Student: What surface of the target does the binder cover?

Tutor: The target is a FeoA family protein from Pumilibacter. The binder, a nanobody, covers an exposed loop, the neighbouring strands and an adjoining helical patch. Every structure and binding effect we discuss is computed, not measured.

Student: Here is the target: MTLLDAQVNTKYKVCGVSGEGNARRRLLDMGFTPECSLYIAGVAPMGGTVLVGLRGFLVALREDAASLIQIKAAS

And the starting binder: QVQLAESGGGLVQAGGSLRLSCAASGRTDSIYNMGWFRQAPGKERDFVAGIRLSNGRLYYADSVKGRFTITRDNYKNTLYLQMDSLKPEDTAVYYCKGEVKTPDVVLAEDVWGQGTLVTVSS

The predicted pose of the binder on its target:
């Protein structure tokens, strides 16, 4: 499942980041790495933007970036 | 950069109509969602209506469905909000919001207009 499939206010762990090129590299650099914990703080009313809690920060991701992040239940 | 400018606010009697405009300028090709929010005195800014530009899907808050209509002029990069059957509870400052791609390949940014006041008298 990807970050786009995640439920609001639910915790997950990253499995990995798919894709290639600059988006994948940028997501890994931000800390979307295997076993990293995250949660979905919100989604835009129209969709297309996902607000993610990561390492104590809130990050607004575009939908196409969020679709690259593979996740699993937090244990 | 993206800039949004609202217009069309004013004073109208209950049951009346207004049309708001939100003109986008700058890097308008970076906008992927546009919408209207409103804030009444002492309240939070609430979603009113919007459009997801990738598929053209329209979204309306339950409180405005059937009364408000979103339209868009693709050539002018302008979003319109037609407000019909206005009620005193629609009184608020209306803000246009754009959700935009940033130079960062994964991040999004919100851009807001300055707001336009709509007052609906009974």
């Amino acid at each position: 499942m990807t970050l786009l499939d995640a439920q609001v206010n639910t915790k997950y762990k990253v499995c990995g980041v798919s894709g290639e090129g600059n988006a994948r590299r940028r997501l890994l650099d931000m800390g979307f790495t295997p076993e990293c914990s995250l949660y979905i703080a919100g989604v835009a009313p129209m969709g297309g933007t996902v607000l993610v809690g990561l390492r104590g920060f809130l990050v607004a991701l575009r939908e196409d970036a969020a679709s690259l992040i593979q996740i699993k239940a937090a244990s | 950069q993206v800039q949004l400018a609202e217009s069309g606010g004013g004073l109208v009697q209950a049951g009346g109509s207004l049309r708001l405009s939100c003109a986008a300028s700058g890097r308008t090709d970076s906008i992927y969602n546009m919408g209207w929010f409103r804030q009444a005195p002492g309240k939070e800014r609430d979603f009113v209506a919007g459009i997801r530009l990738s598929n053209g899907r329209l979204y309306y808050a339950d409180s405005v469905k059937g009364r408000f209509t979103i339209t868009r002029d693709n050539y002018k990069n302008t979003l319109y909000l037609q407000m019909d059957s206005l009620k005193p509870e629609d009184t608020a400052v209306y803000y246009c919001k754009g959700e935009v791609k940033t130079p960062d390949v994964v991040l999004a940014e919100d851009v807001w207009g300055q707001g336009t006041l709509v007052t609906v008298s009974s």

How are the residues numbered?

Tutor: Sequentially along each chain, without an antibody numbering scheme. Each design makes replacements in the binder and is compared with the best design so far.

Student: The first puts serine in place of Tyr32 and tryptophan in place of Tyr59. Tyr32, in CDR1, rests on the target's Gly48 and hydrogen-bonds to Thr49. Tyr59, in CDR2, lies against the target's Met46 and bonds to its backbone. How would this change engagement?

Tutor: Predicted engagement is far weaker, with no reliable pose. Serine may be too short and tryptophan too bulky, but we cannot separate their effects. The starting design stays.

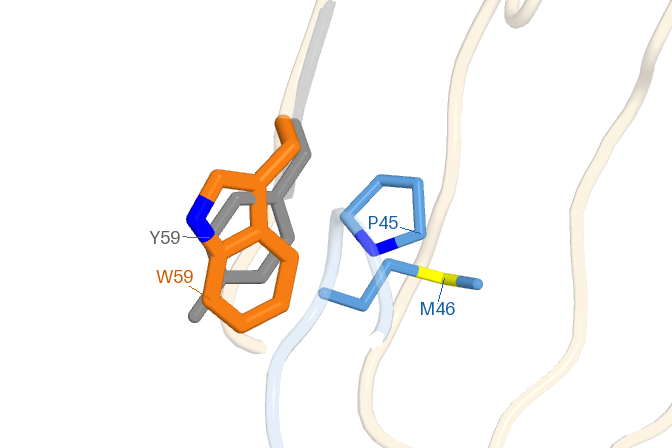
Tryptophan in place of Tyr59, overlaid on the earlier pose by the target's Pro45 and Met46, with the old side chain gray, the new orange and the target blue. Each close-up shows one of several predicted models, with close polar atoms joined by dashes; only those that persist from model to model count as bonds in the text.

Student: Gly50, in CDR2, only grazes the target's Met46. Does methionine in place of Gly50 reduce affinity?

Tutor: Yes, predicted affinity falls sharply, and the design is dropped. No convincing pose emerges, perhaps because there is no room for a long side chain.

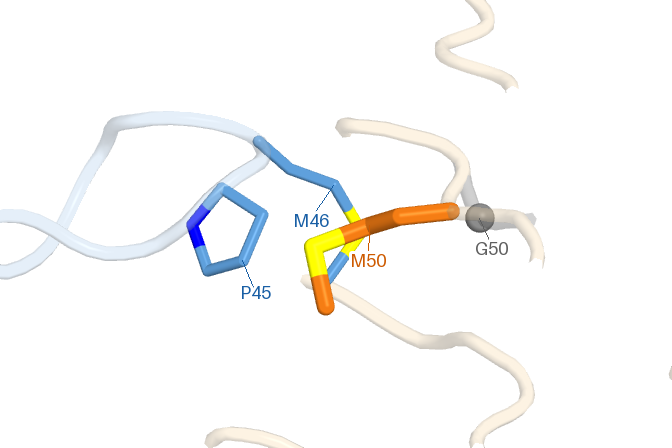
Methionine in place of Gly50, overlaid on the earlier pose near the target's Pro45 and Met46.

Student: Gly35, in CDR1, also just brushes the target's Met46. True or false: leucine in place of Gly35 would boost affinity.

Tutor: True, predicted affinity goes up, making this the best design so far. Leucine packs against Met46, although the binder's Asn33, Tyr59 and Glu99 lose hydrogen bonds to the target. Covering that greasy methionine probably outweighs their loss.

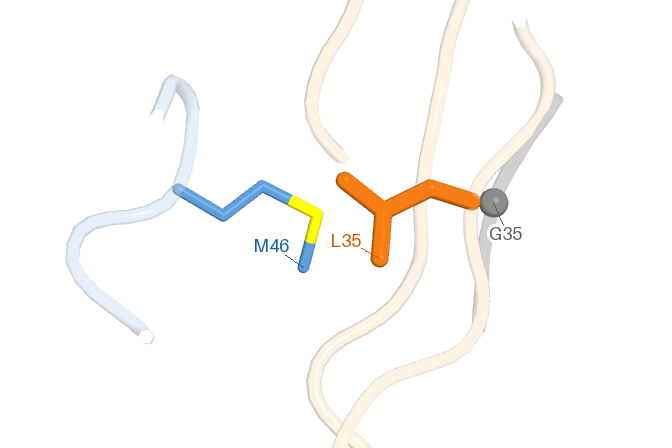
Leucine in place of Gly35 beside the target's Met46, with the old binder overlaid on the new pose.

Student: With alanine in place of Leu35, which now sits against the target's Met46, would the complex be more or less stable?

Tutor: Less stable in the model, so leucine stays. Alanine hardly reaches Met46. The binder's Glu99 regains its bond to the target's Thr49, while Tyr32 loses contact with the target's Arg62. This position seems to need enough hydrophobic length to span the gap.

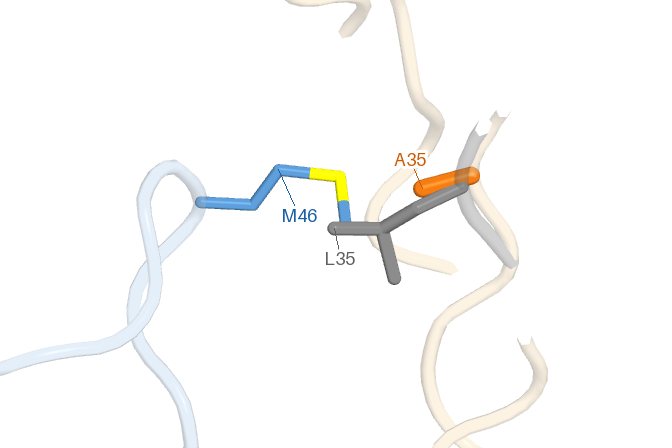
Alanine in place of Leu35 near the target's Met46, with the old binder overlaid on the new pose.

Student: In CDR3, Lys101 leans on the target's Arg62. Val106 nestles among the target's Ala23, Arg26, Leu27, Leu61 and Ala65, and pairs backbones with Arg62. True or false: glutamate in place of Lys101 with leucine in place of Val106 would cost binding.

Tutor: True, much of the predicted binding is lost, and neither is kept. There is no dependable pose. Leucine might overfill the valine's pocket, but the glutamate could also be responsible.

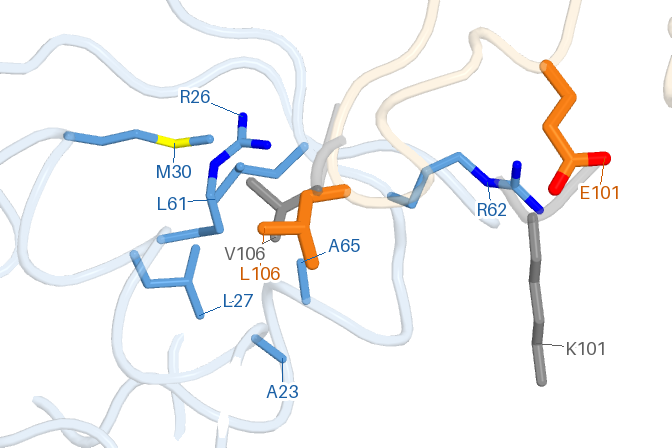
Leucine in place of Val106 and glutamate in place of Lys101, with target residues including Leu27, Leu61 and Arg62.

Student: Tyr59 still lies against the target's Met46. How would arginine in place of Tyr59 change engagement?

Tutor: It weakens modelled engagement, so tyrosine remains. Arginine touches the target's Pro45 and Met46 and bonds to the Pro45 backbone. However, the binder's Phe47 loses Met46, and Tyr32 loses its Gly48 hydrogen bond and Arg62 contact. An aromatic ring may support the packing around this loop better than a flexible, charged chain.

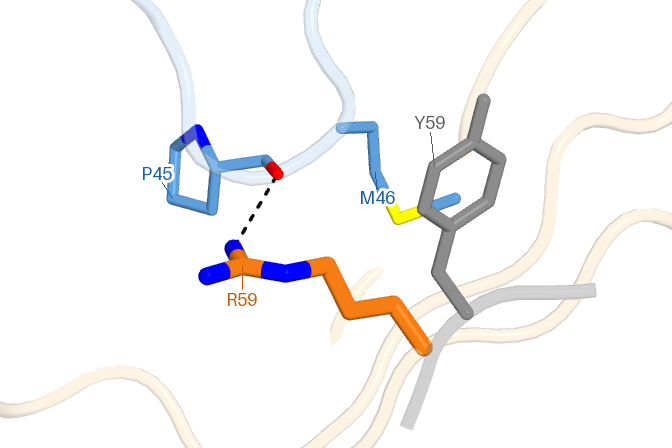
Arginine in place of Tyr59, with the target's Pro45 and Met46.

Student: Lys101 touches the target's Arg62, and Val105, also in CDR3, now touches the target's Arg26. Does arginine in place of Lys101 with proline in place of Val105 reduce affinity?

Tutor: No, predicted affinity rises, and both carry forward in the best design so far. Arg101 keeps the Arg62 contact. Pro105 fits against the target's Asn22, Ala23 and Arg26, with a backbone hydrogen bond to Arg62. Proline may stiffen the loop in a useful shape, though neither replacement can take the credit alone.

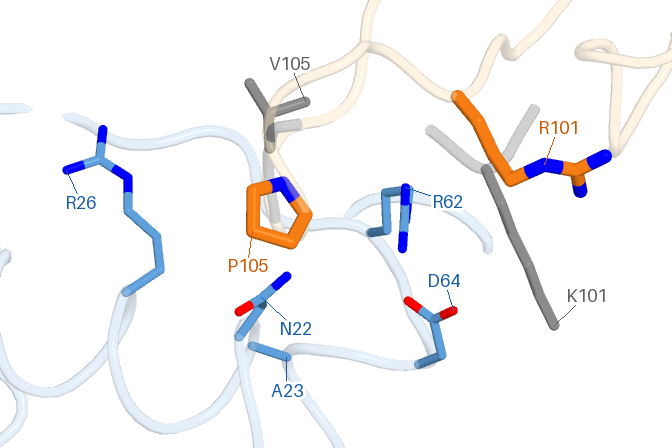
Proline in place of Val105 and arginine in place of Lys101, with the target's Asn22, Ala23, Arg26, Arg62 and Asp64.

Student: Next door, Asp104 forms a salt bridge with the target's Arg26. True or false: glutamate in place of Asp104 would boost affinity.

Tutor: False; computed affinity goes down, and aspartate stays. Glutamate keeps the bridge and adds a backbone bond to the target's Arg62, but the binder's Pro105 leaves Ala23. The extra carbon may nudge the loop off the helix.

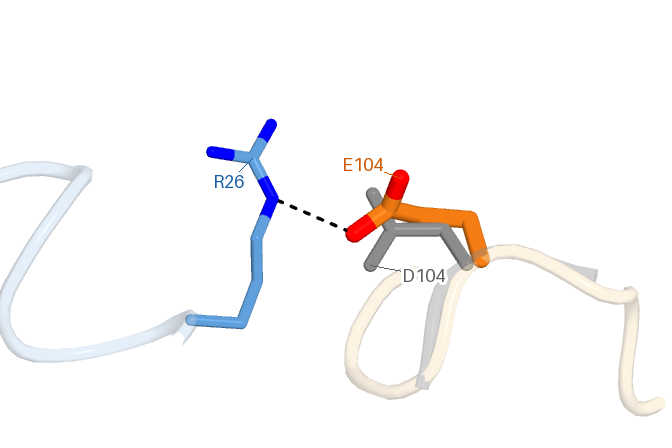
Glutamate in place of Asp104, with the target's Arg26.

Student: Ile51, in CDR2, has minimal contact with the target's Met46. Would tyrosine in place of Ile51 make the complex more or less stable?

Tutor: About equally stable in the prediction, so isoleucine is retained. Tyrosine scarcely touches Met46 either, suggesting that this side chain contributes little to the interface.

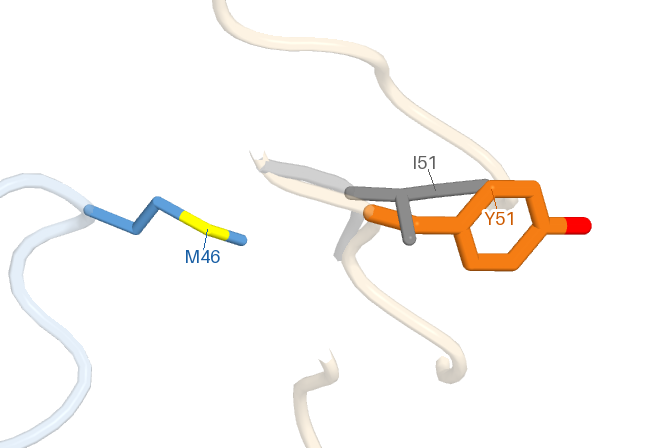
Tyrosine in place of Ile51, with the target's Met46.

Student: Pro105 sits on the target's Asn22, Ala23 and Arg26 and bonds to Arg62. True or false: isoleucine in place of Pro105 would cost binding.

Tutor: True, some predicted binding is lost, so proline stays. Isoleucine keeps the other contacts but loses Arg26. Proline's compact, rigid ring probably fits this helix better than a branched side chain.

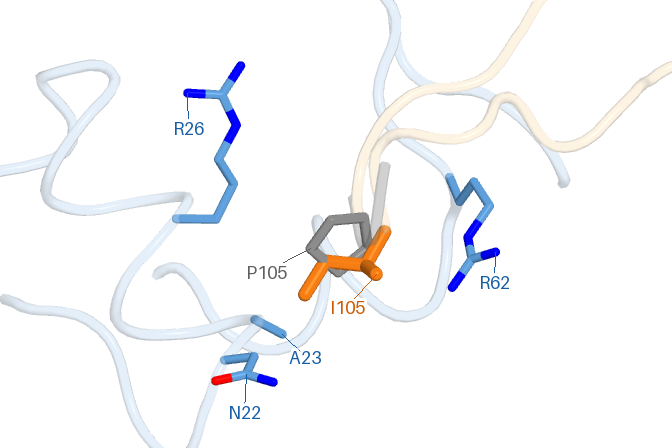
Isoleucine in place of Pro105, with the target's Asn22, Ala23, Arg26 and Arg62.

Student: How would valine in place of Asp104, the salt-bridge partner of the target's Arg26, change engagement?

Tutor: It greatly weakens predicted engagement and is set aside. Valine hardly meets Arg26, and the binder's Pro105 loses its packing against the target's Asn22, Ala23 and Arg26. The bridge may anchor this whole stretch of CDR3.

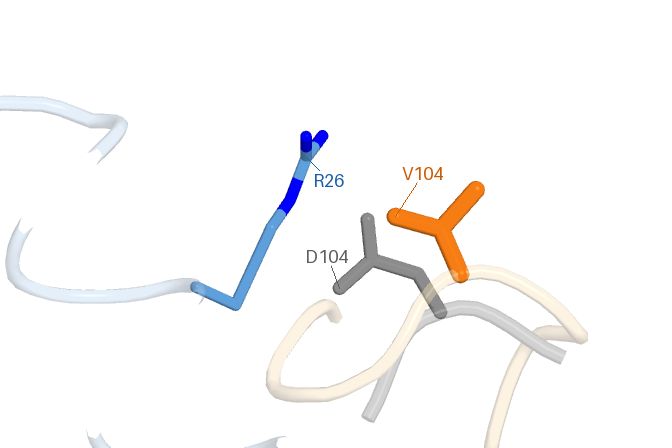
Valine in place of Asp104, with the target's Arg26.

Student: Does glutamine in place of Asp104, facing that same arginine, reduce affinity?

Tutor: Yes, expected affinity drops steeply, so aspartate remains. Glutamine only skims the target's Arg26 and Arg62, and the binder's Pro105 loses Ala23. The similarly sized glutamate fares less badly, which suggests that negative charge matters and polarity alone is insufficient.

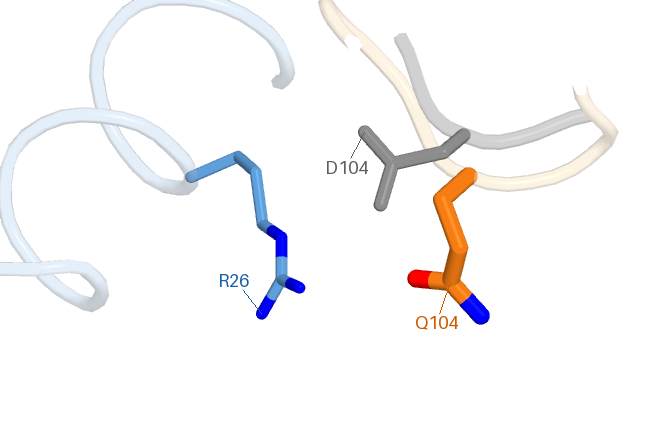
Glutamine in place of Asp104, with the target's Arg26.

Student: Leu107, in CDR3, lightly touches the target's Arg26, Met30 and the strand from Val59 to Arg62. True or false: phenylalanine in place of Leu107 would boost affinity.

Tutor: False; predicted affinity goes far down, and leucine stays. Phenylalanine does pack against the target's Met30, Val59 and Leu61, so the contacts don't explain the loss. The larger ring might strain the loop.

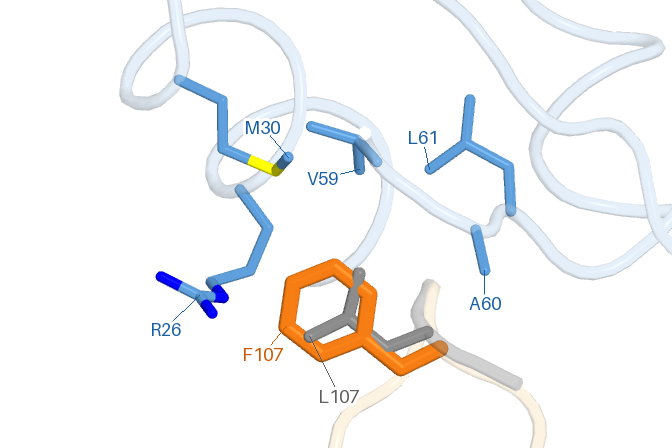
Phenylalanine in place of Leu107, with the target's Arg26, Met30, Val59, Ala60 and Leu61.

Student: With tyrosine in place of Asp104, again at the bridge to the target's Arg26, would the complex be more or less stable?

Tutor: Far less stable by prediction, with no trustworthy pose, so it is not kept. Tyrosine removes the charge and adds bulk, and both probably count against it.

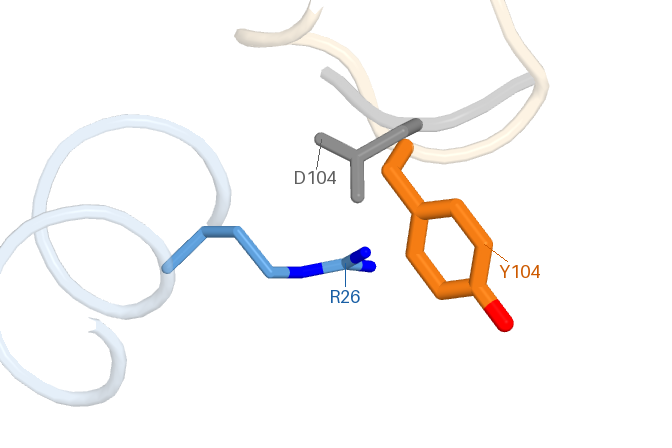
Tyrosine in place of Asp104, with the target's Arg26.

Student: Arg52, in CDR2, forms a salt bridge with the target's Glu63 and bonds to the Met46 backbone. True or false: lysine in place of Arg52 would cost binding.

Tutor: False; it gains predicted binding and becomes the best design so far. Lysine keeps both interactions and also packs against Met46, while the binder's Asp104 gains a backbone bond to the target's Arg62. The slimmer side chain may settle closer to the methionine while still delivering its charge.

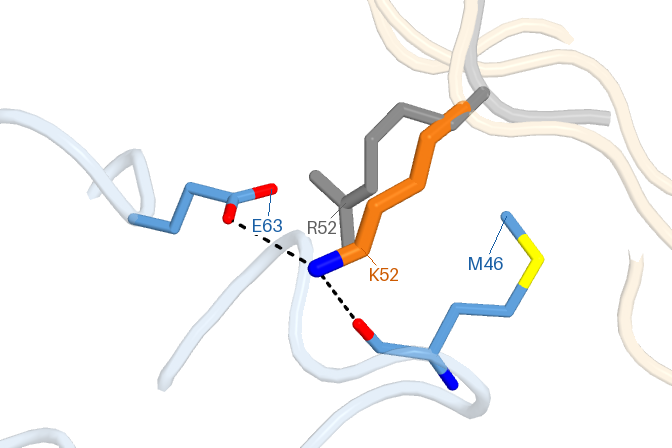
Lysine in place of Arg52, with the target's Met46 and Glu63.

Student: Met34, in CDR1, is only just in contact with the target's Met46, and Asp104 now holds both Arg26 and Arg62 of the target. How would valine in place of Met34 with glutamate in place of Asp104 change engagement?

Tutor: Modelled engagement weakens, and neither is kept. Valine stays at the fringe of Met46. Glutamate keeps the salt bridge but lacks the Arg62 bond, and the binder's Pro105 loses Asn22 and Ala23, despite contacts gained by Leu35 and Glu99. This resembles the result with glutamate alone, though valine's share is unknown.

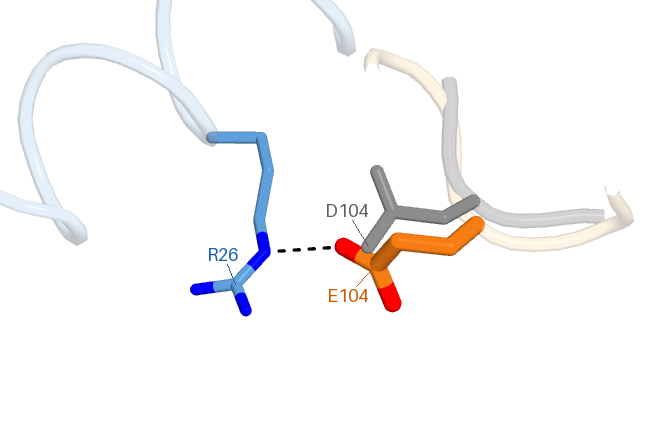
Glutamate in place of Asp104, with the target's Arg26.

Student: Which design is best overall?

Tutor: The one carrying Leu35, Lys52, Arg101 and Pro105. Its predicted binding is far better than at the start, though confidence in its interface is moderate.

Its sequence is: QVQLAESGGGLVQAGGSLRLSCAASGRTDSIYNMLWFRQAPGKERDFVAGIKLSNGRLYYADSVKGRFTITRDNYKNTLYLQMDSLKPEDTAVYYCKGEVRTPDPVLAEDVWGQGTLVTVSS

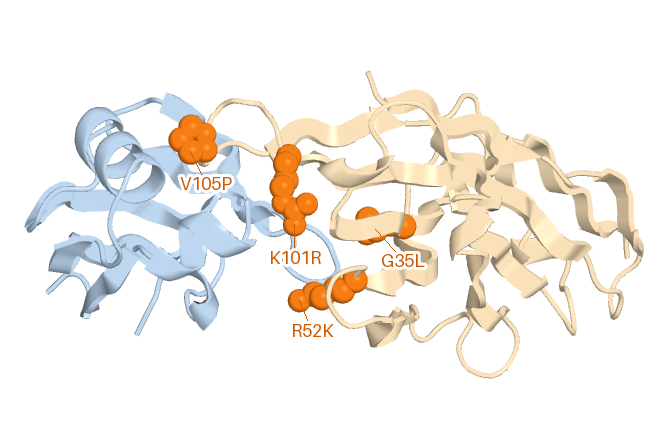
The whole final complex, with the target pale blue, the binder pale orange and side chains that differ from the start as orange spheres.

Student: So what does this target want from a binder?

Tutor: The predictions favor two anchors. One is hydrophobic cover for the target's Pro45 and Met46, from the binder's Leu35, Phe37, Phe47 and Tyr59. Beside it, a slim positive side chain at binder position 52 reaches the target's Glu63, and Tyr32 bonds to the target's Gly48 and Thr49.

The other is CDR3: a short acid at 104 for the target's Arg26, proline at 105 against the helix, and valine at 106 in the pocket by the target's Leu27 and Leu61. The backbones of the binder's Val106 and Ala108 pair with the target's Arg62 and Ala60. Arg101 comes along with the proline, but its own value is unresolved.

The predictions argue against shrinking Leu35, lengthening or neutralizing Asp104, putting arginine at 59 or isoleucine at 105, and adding bulk at 50 or 107. Extra contacts alone do not guarantee better predicted binding.